# Nanobody variants against a Cytophagales methyltransferase domain-containing protein

The target is a methyltransferase domain-containing protein from Cytophagales, possibly just one domain of it: MPSKFENRSNEPELMDDLNSSGQVIDQTLKELEVINKWLGGNYVTTNGISKLASNRKQTDSPLIIVDLGCGSGDMLKRIARWGRKTKLKLQLIGIDANPNIIEWAKNNSKDYDEISYKCLNIFSDEFKNIKCDFITATLFTHHFTDKELIQLLKQFRHQAKLGVVINDLHRHWFAFHSIKILTSVFSKSAMVKYDAALSVLRSFRKKDLQKILNESGCTQYSLKWLWAFRWQLIIRF

The starting nanobody, numbered sequentially along its chain: QLQLVESGGGLVQAGGSMRLSCAASRNIDDLVMGWHRQAPGKQRELVAKIYLILAVYADSVKGRFTISRDNTKNTVYLQMNSLKVEDTAVYYCAAKEIGGEWKYWGQGTQVTVSS

Predicted complex (target, then binder):
């Protein structure tokens, strides 16, 4: 095994370095959205929600779902369409720390009354007070160190009544080299080319997730590998 | 294996300019290239890094230094303008893979800025 895949990288993303300068990144966000749509396994999140929702006691109130790192809101629109198809009443709340991203997401979601957004840091006291049925995170948790994820999972236990659905990348050499080739062909952004490859290196092998779950005290969970190079982690509270 | 050789250092008057070069022994297209410096008695610090055309700079050198690369020559440059006495250091060229540590280092070249 190549040594760079042995452990999770903690290298900061180039987007984080440049975002501290206030640079506009709309092209980068558009390219990431396209990549996530075509390579992205968004079904992994909706499948996880379906499994977690099957355990819900019958009620007239809407199922409240908080999506972390919601980006453009495309995952939330997919969840909303799933809810409409399955006739499940939903209230969807997208969380992102970047006000420009939130503004774009609102415009992108204007046909979906069940979707609302909050511009919040997930470590803030304001976020900690939000209560819901599920928390979802798609291609988001790899941004955090093991220590930060342990802290977040302990926090989510107090916020989410039914559990958490995490959909994130498998750290694998084939996934790494495949995304490098794909972005070299289709991306116009050096930031996307770098950060997409880095995201695989920051992502997870099975042992990483098992260690994080053990140290956070999460004992009821399902962890499955799904195509393409995705972990579906369903944590039940 | 990758070998990196710096050149272009020397003595320069404060306010002056100097250009450092780093020649690589093989293709560097996929690598993150960088310049580090170490002043006497201080720890080595990153000055600038470049991946493809995207450059990131330390705050202390922003607006004065420019990192660039010429992949046809496998060479990285550091253009240093408006030099200050505190820029005096040994400057090292370095390379790494995405997500890795700075693995390949040059021998260093001395830059001395006199007042």
């Amino acid at each position: 095994m190549p040594s760079k895949f042995e452990n999770r990288s903690n290298e900061p993303e180039l987007m984080d370095d440049l975002n501290s300068s206030g640079q506009v990144i709309d092209q980068t966000l558009k390219e990431l959205e396209v990549i996530n749509k075509w390579l992205g396994g968004n079904y992994v999140t909706t499948n996880g929600i379906s499994k977690l929702a099957s355990n819900r006691k019958q009620t007239d109130s809407p199922l409240i779902i908080v999506d972390l790192g919601c980006g453009s809101g495309d995952m939330l629109k997919r969840i909303a369409r799933w809810g409409r198809k399955t006739k499940l009443k939903l209230q969807l709340i997208g969380i992102d720390a970047n006000p420009n991203i939130i503004e774009w997401a609102k415009n992108n979601s204007k046909d979906y009354d069940e979707i609302s957004y909050k511009c919040l840091n997930i470590f803030s006291d304001e976020f900690k007070n939000i209560k819901c049925d599920f928390i979802t995170a798609t291609l988001f948790t790899h941004h955090f160190t093991d220590k930060e994820l342990i802290q977040l999972l302990k926090q989510f236990r107090h916020q989410a009544k039914l559990g958490v659905v995490i959909n994130d990348l498998h750290r694998h050499w084939f996934a790494f080299h495949s995304i490098k080739i794909l972005t070299s062909v289709f991306s116009k952004s050096a930031m996307v080319k770098y950060d997409a490859a880095l995201s695989v290196l920051r992502s997870f092998r099975k042992k990483d997730l098992q260690k994080i779950l053990n140290e956070s005290g999460c004992t009821q969970y399902s962890l499955k590998w799904l195509w393409a190079f995705r972990w579906q982690l369903i944590i039940r509270f | 294996q990758l070998q990196l050789v710096e050149s272009g250092g020397g003595l320069v008057q404060a306010g002056g300019s100097m250009r450092l070069s780093c020649a690589a022994s093989r293709n560097i297209d996929d690598l993150v290239m960088g310049w580090h410096r170490q002043a006497p008695g201080k720890q080595r610090e990153l000055v600038a890094k470049i991946y493809l055309i995207l450059a990131v700079y330390a705050d202390s050198v922003k607006g004065r230094f420019t990192i660039s690369r010429d992949n046809t020559k496998n060479t990285v440059y550091l253009q240093m303008n408006s030099l200050k006495v505190e820029d005096t250091a040994v400057y090292y060229c370095a390379a790494k893979e995405i997500g890795g540590e700075w693995k390949y280092w040059g021998q260093g070249t001395q830059v001395t800025v006199s007042s």

All the structures and outcomes here are computational predictions, not measurements.

1. What's the verdict on Lys96→Trp in the nanobody's CDR3 loop? Unfavourable, with weaker predicted binding. Lys96 forms a salt bridge with target Glu11 and a hydrogen bond to target Tyr194, while the mutant has no reliable binding pose. Losing the positive charge and adding a bulky ring could both be responsible. The starting design remains the reference, the best so far.

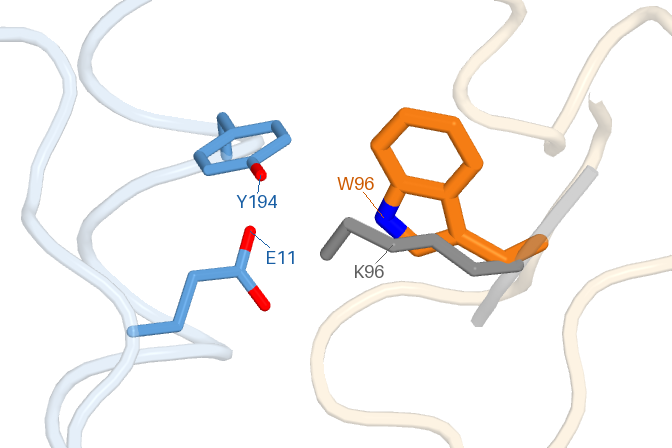
Lys96→Trp, with the old side chain in gray, the new one in orange, and target Glu11 and Tyr194 in blue. Only one of the repeated predictions is pictured each time, with dashes for its possible hydrogen bonds; the discussion ignores those that don't recur across predictions.

2. Does Tyr51→Ile in CDR2 make the nanobody less effective at binding? Yes, it is predicted to be less effective. Tyr51 rests against target Tyr194, and with isoleucine the binder cannot be placed with confidence. A branched aliphatic side chain is probably a poor replacement for a ring against this aromatic partner.

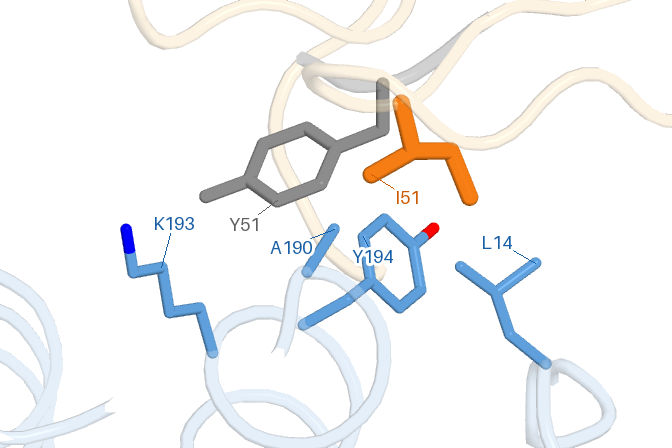
Tyr51→Ile laid onto the earlier pose, with target Leu14, Ala190, Lys193 and Tyr194.

3. If Leu54→Asn goes into CDR2, is the complex more or less stable? About equally stable in the prediction, but differently arranged. Leu54 sits in a hydrophobic patch of target Leu14, Leu18, Ala190 and Met191. Asn54 instead hydrogen-bonds to target Gln91 and Ser116 and the backbone of Leu92 and Glu114. The tie therefore says little about whether the original patch tolerates asparagine, and the reference keeps leucine.

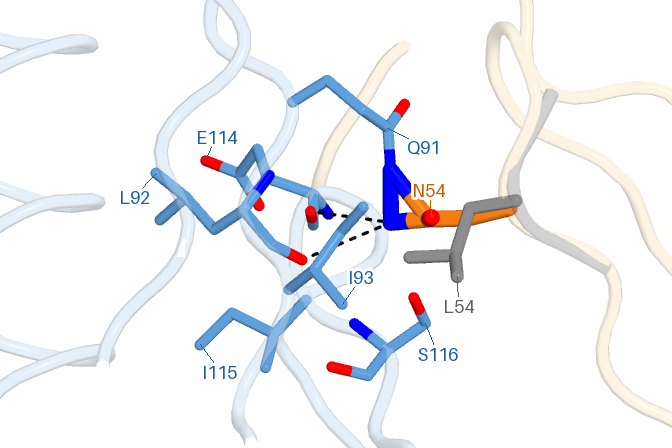
Leu54→Asn, with the old binder laid onto the new pose beside target Gln91, Leu92, Glu114 and Ser116.

4. Is Leu52→Glu in CDR2 a help, a hindrance, or neither? A help to predicted binding. Leucine touches only target Ala190. Glutamate keeps that contact and adds a salt bridge to Lys193, one turn along the same target helix, which likely explains the gain. This mutant becomes the reference.

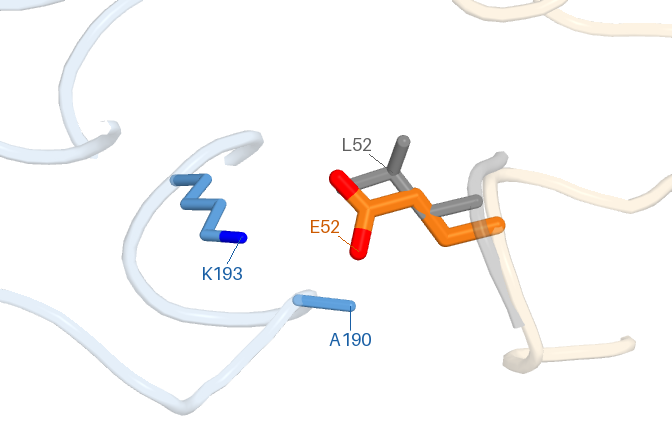
Leu52→Glu beside target Ala190 and Lys193.

5. What's the verdict on combining Tyr51→Gln, Glu52→Thr and Gly99→Asn? Very unfavourable, with far weaker predicted binding. In the reference, Tyr51 lies against target Ala190 and Tyr194, Glu52 pairs with target Lys193, and the backbone of Gly99 in CDR3 hydrogen-bonds to target Glu11. No convincing pose emerges for the mutant. It gives up both a ring and a charge, but no single substitution can be blamed.

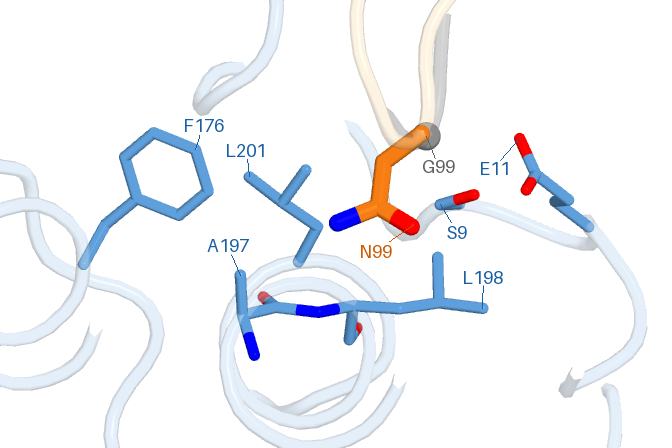
Gly99→Asn laid onto the earlier pose, with target Ser9, Glu11, Leu198 and Leu201.

6. Do Tyr51→Ala, Val56→Tyr and Ile98→Leu together make binding less effective? Yes, far less effective, by prediction. Tyr51 normally covers target Ala190 and Tyr194, Val56 in CDR2 touches target Asp17, and Ile98 in CDR3 nestles among target Tyr194, Ala197 and Leu198. Reshaping all three may spoil the fit, though the mutant's placement is too uncertain to show how.

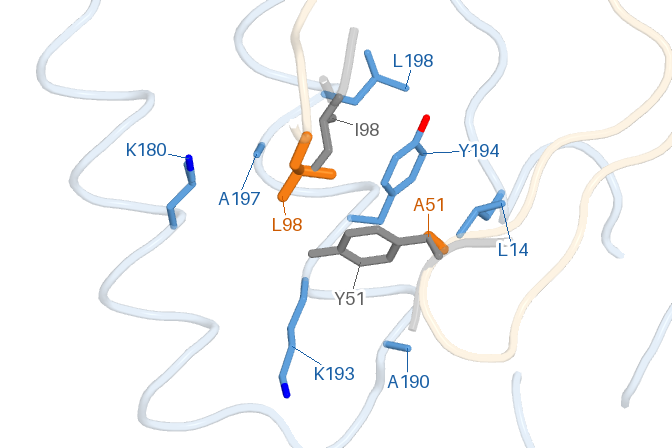
Ile98→Leu and Tyr51→Ala near target Ala190, Tyr194, Ala197 and Leu198.

7. With Lys49→Asn in CDR2, is the complex more or less stable? It is predicted to be much less stable. Lys49 makes a salt bridge with target Asp17, which the short, neutral asparagine cannot reproduce. The mutant finds no dependable pose, suggesting that nothing compensates for the lost pairing.

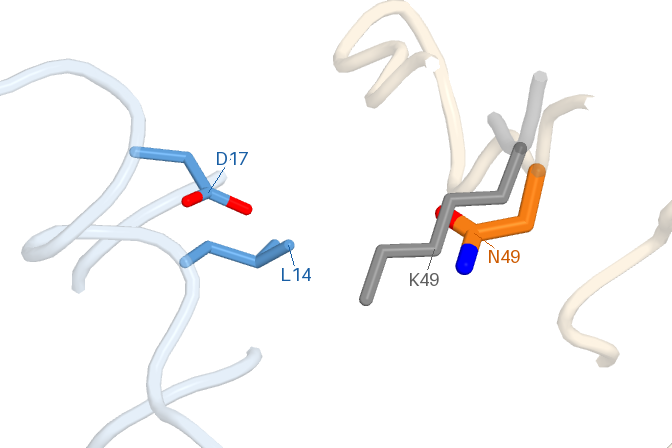
Lys49→Asn with target Leu14 and Asp17.

8. Is Lys49→Val a help, a hindrance, or neither? Neither, really: computed binding is about the same. The pose shifts, and position 49 trades its bridge with target Asp17 for contact with target Tyr194. Binder Leu46 and Val56 now reach target Pro12, and Leu54 reaches target Leu14. Meanwhile, binder Lys96, Glu97 and Ile98 lose their respective links to target Tyr194, Lys4 and Ala197. New hydrophobic packing seems to offset the losses, an option that polar asparagine may lack. The reference keeps Lys49.

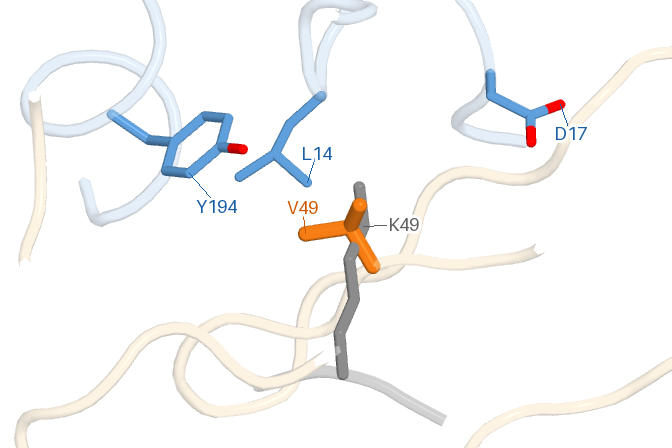
Lys49→Val with target Leu14, Asp17 and Tyr194.

9. What's the verdict on Val32→Leu in CDR1, together with Glu52→Gln and Gly99→Asn? Unfavourable: modelled binding weakens. Leu32 touches target Tyr194 as valine does, and Gln52 stays on target Ala190 but lacks the Lys193 salt bridge. Asn99 keeps the backbone bond to target Glu11, hydrogen-bonds to Ser9 and touches Leu201, while binder Ile98 loses target Ala197. The missing bridge is a plausible cause, though this mutant does not isolate it.

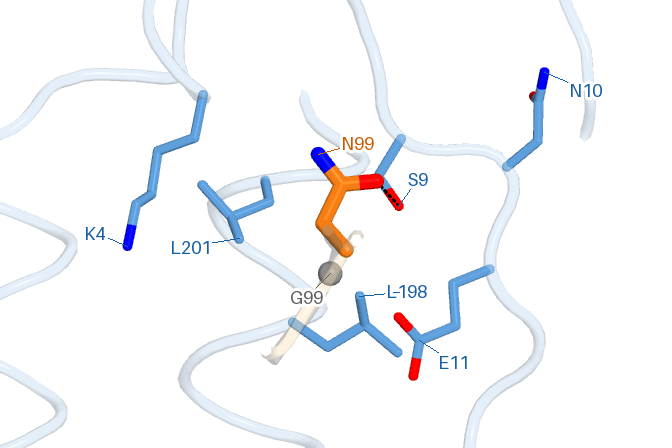
Gly99→Asn among target Ser9, Glu11, Leu198 and Leu201.

10. Does Ile98→Tyr render the binder less effective? Yes, it is expected to bind far less effectively. Isoleucine fits against the target helix at Tyr194, Ala197 and Leu198, whereas the tyrosine mutant yields no trustworthy pose. A long ring with a polar tip is probably too large for this hydrophobic spot.

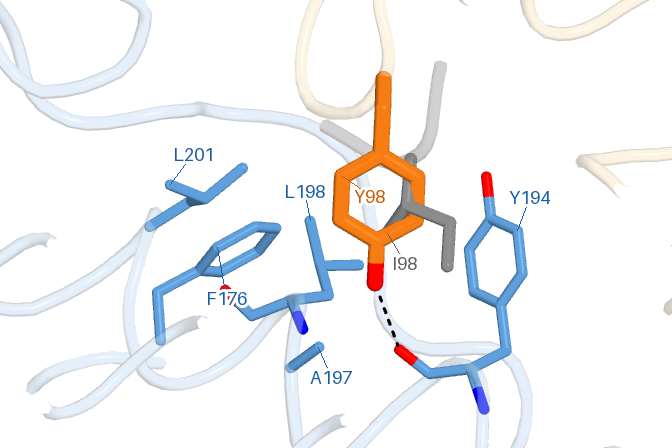
Ile98→Tyr with target Phe176, Tyr194, Ala197, Leu198 and Leu201.

11. If Gly99→Tyr goes into CDR3, is the complex more or less stable? Far less stable, the prediction says. Gly99 brings its backbone close enough to hydrogen-bond with Glu11 in a target loop. With tyrosine, the binder's position becomes uncertain. The ring may crowd this approach, or CDR3 may depend on glycine's flexibility.

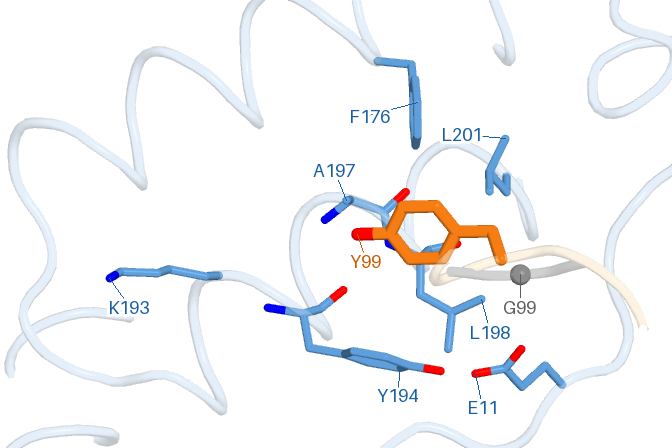
Gly99→Tyr laid onto the earlier pose, with target Glu11, Tyr194, Leu198 and Leu201.

12. And Gly99→Phe: a help, a hindrance, or neither? A major hindrance to predicted binding. Again, no reliable pose replaces the one with the backbone bond to target Glu11. Phenylalanine lacks tyrosine's hydroxyl, so their shared bulk is the likelier problem. That fits the smaller asparagine keeping the bond in mutant 9.

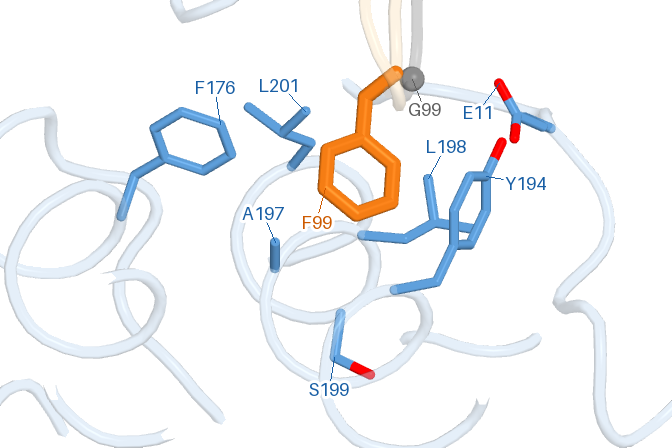
Gly99→Phe laid onto the earlier pose, with target Glu11, Phe176, Tyr194 and Leu198.

13. What's the verdict on Ile53→Asp in CDR2? Favourable: predicted binding improves. Ile53 has no consistent contact with the target, and Asp53 only grazes target Ala190, although neighbouring Leu54 gains contact with target Leu14. Aspartate may help the loop settle, but its own contacts do not explain the gain. This mutant, carrying Glu52 and Asp53, becomes the reference.

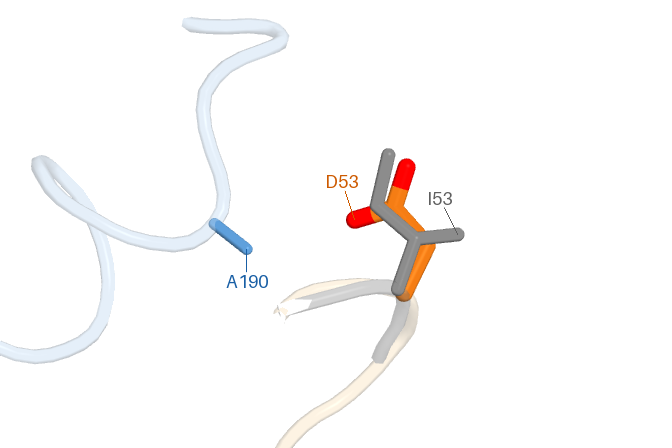
Ile53→Asp near target Ala190.

14. Do Tyr51→Phe, Val56→Ile and Gly100→Thr make the binder less effective? No, it is predicted to bind more effectively. Phe51 keeps the contacts with target Ala190 and Tyr194, so the hydroxyl appears dispensable. Val56 touches target Asp17 and Leu18, and the slightly larger isoleucine adds Leu14. In CDR3, Thr100 makes a backbone hydrogen bond to target Glu11, which glycine only brushes. Their contributions cannot be separated, and all three enter the reference.

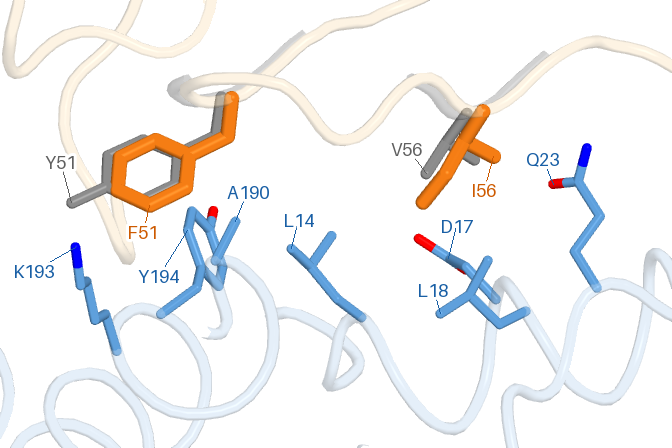
Val56→Ile and Tyr51→Phe with target Leu14, Asp17, Leu18, Ala190 and Tyr194.

15. With Ile56→Trp, is the complex more or less stable? Less stable, as modelled. Tryptophan still touches target Asp17 and Leu18 and adds a hydrogen bond to the Asp17 backbone, but it loses Leu14. A compact aliphatic side chain seems to fit this helix better than a broad ring does, even with the extra bond.

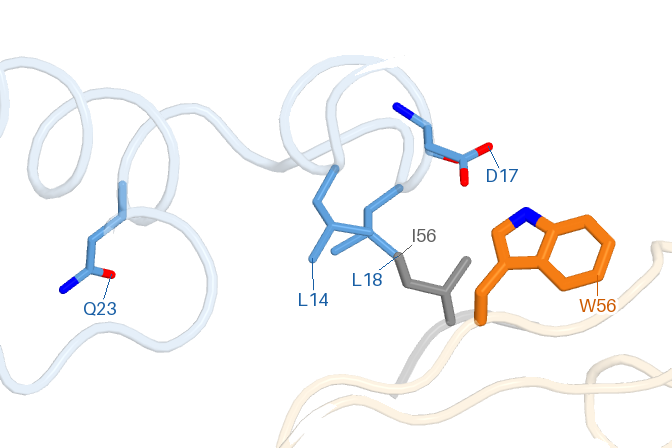
Ile56→Trp with target Leu14, Asp17, Leu18 and Gln23.

16. In the current reference, is Ile98→Tyr a help, a hindrance, or neither? A large hindrance to predicted binding. Tyr98 keeps target Tyr194 and Ala197 but exchanges Leu198 for Lys180. Binder Lys49 gains a salt bridge with target Glu11, yet Phe51 loses target Ala190 and Lys96 loses its hydrogen bond to target Tyr194. Making room for the ring appears to disturb the wider interface, consistent with mutant 10.

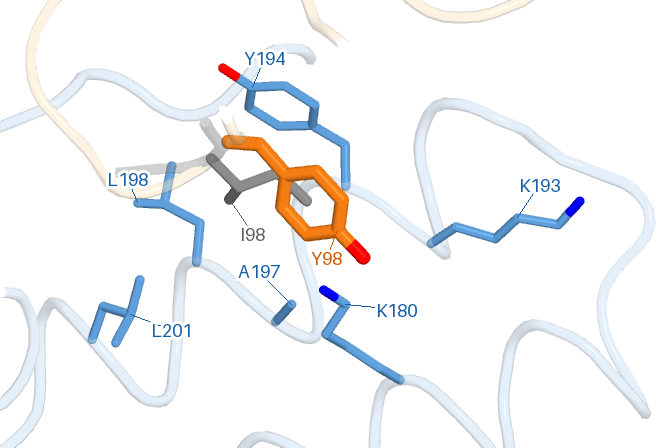
Ile98→Tyr with target Lys180, Tyr194, Ala197 and Leu198.

The best design overall is mutant 14, which carries Tyr51→Phe, Leu52→Glu, Ile53→Asp, Val56→Ile and Gly100→Thr. Its predicted binding is far better than the starting design's, and its interface is modelled with moderate confidence.

Its sequence is: QLQLVESGGGLVQAGGSMRLSCAASRNIDDLVMGWHRQAPGKQRELVAKIFEDLAIYADSVKGRFTISRDNTKNTVYLQMNSLKVEDTAVYYCAAKEIGTEWKYWGQGTQVTVSS

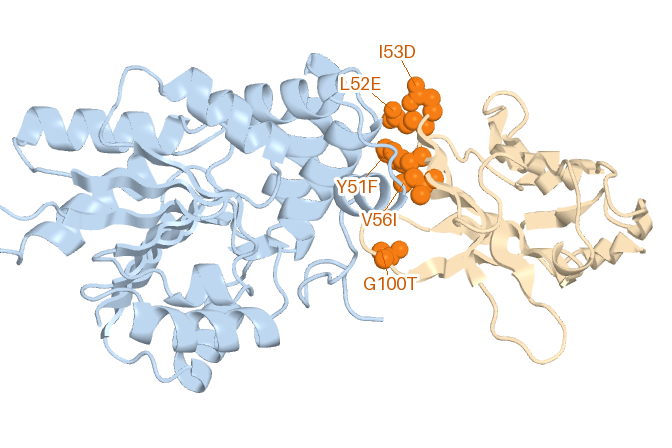
The whole final complex, with the target in pale blue, the binder in pale orange, and side chains that differ from the start as orange spheres.

So what does this target want from a binder? The predictions favor well-fitted hydrophobic side chains against its helices. Binder Val32, an aromatic ring at 51 and Ile98 gather around target Tyr194. Binder Leu54 covers target Leu18, Ala190 and Met191, and a medium-sized aliphatic residue at 56 lies along target Leu14, Asp17 and Leu18.

Around that core, they favor complementary charges: binder Lys49, Glu52, Lys96 and Glu97 pair with target Asp17, Lys193, Glu11 and Lys4, respectively. Aspartate is preferred to isoleucine at 53, for unclear reasons. Binder Gly99 and Thr100 hold the target loop around Ser9 and Glu11 through backbone hydrogen bonds.

The predictions argue against large aromatic side chains at binder positions 56, 96, 98 and 99, against removing the ring at 51, and against giving up a salt bridge without new packing to compensate.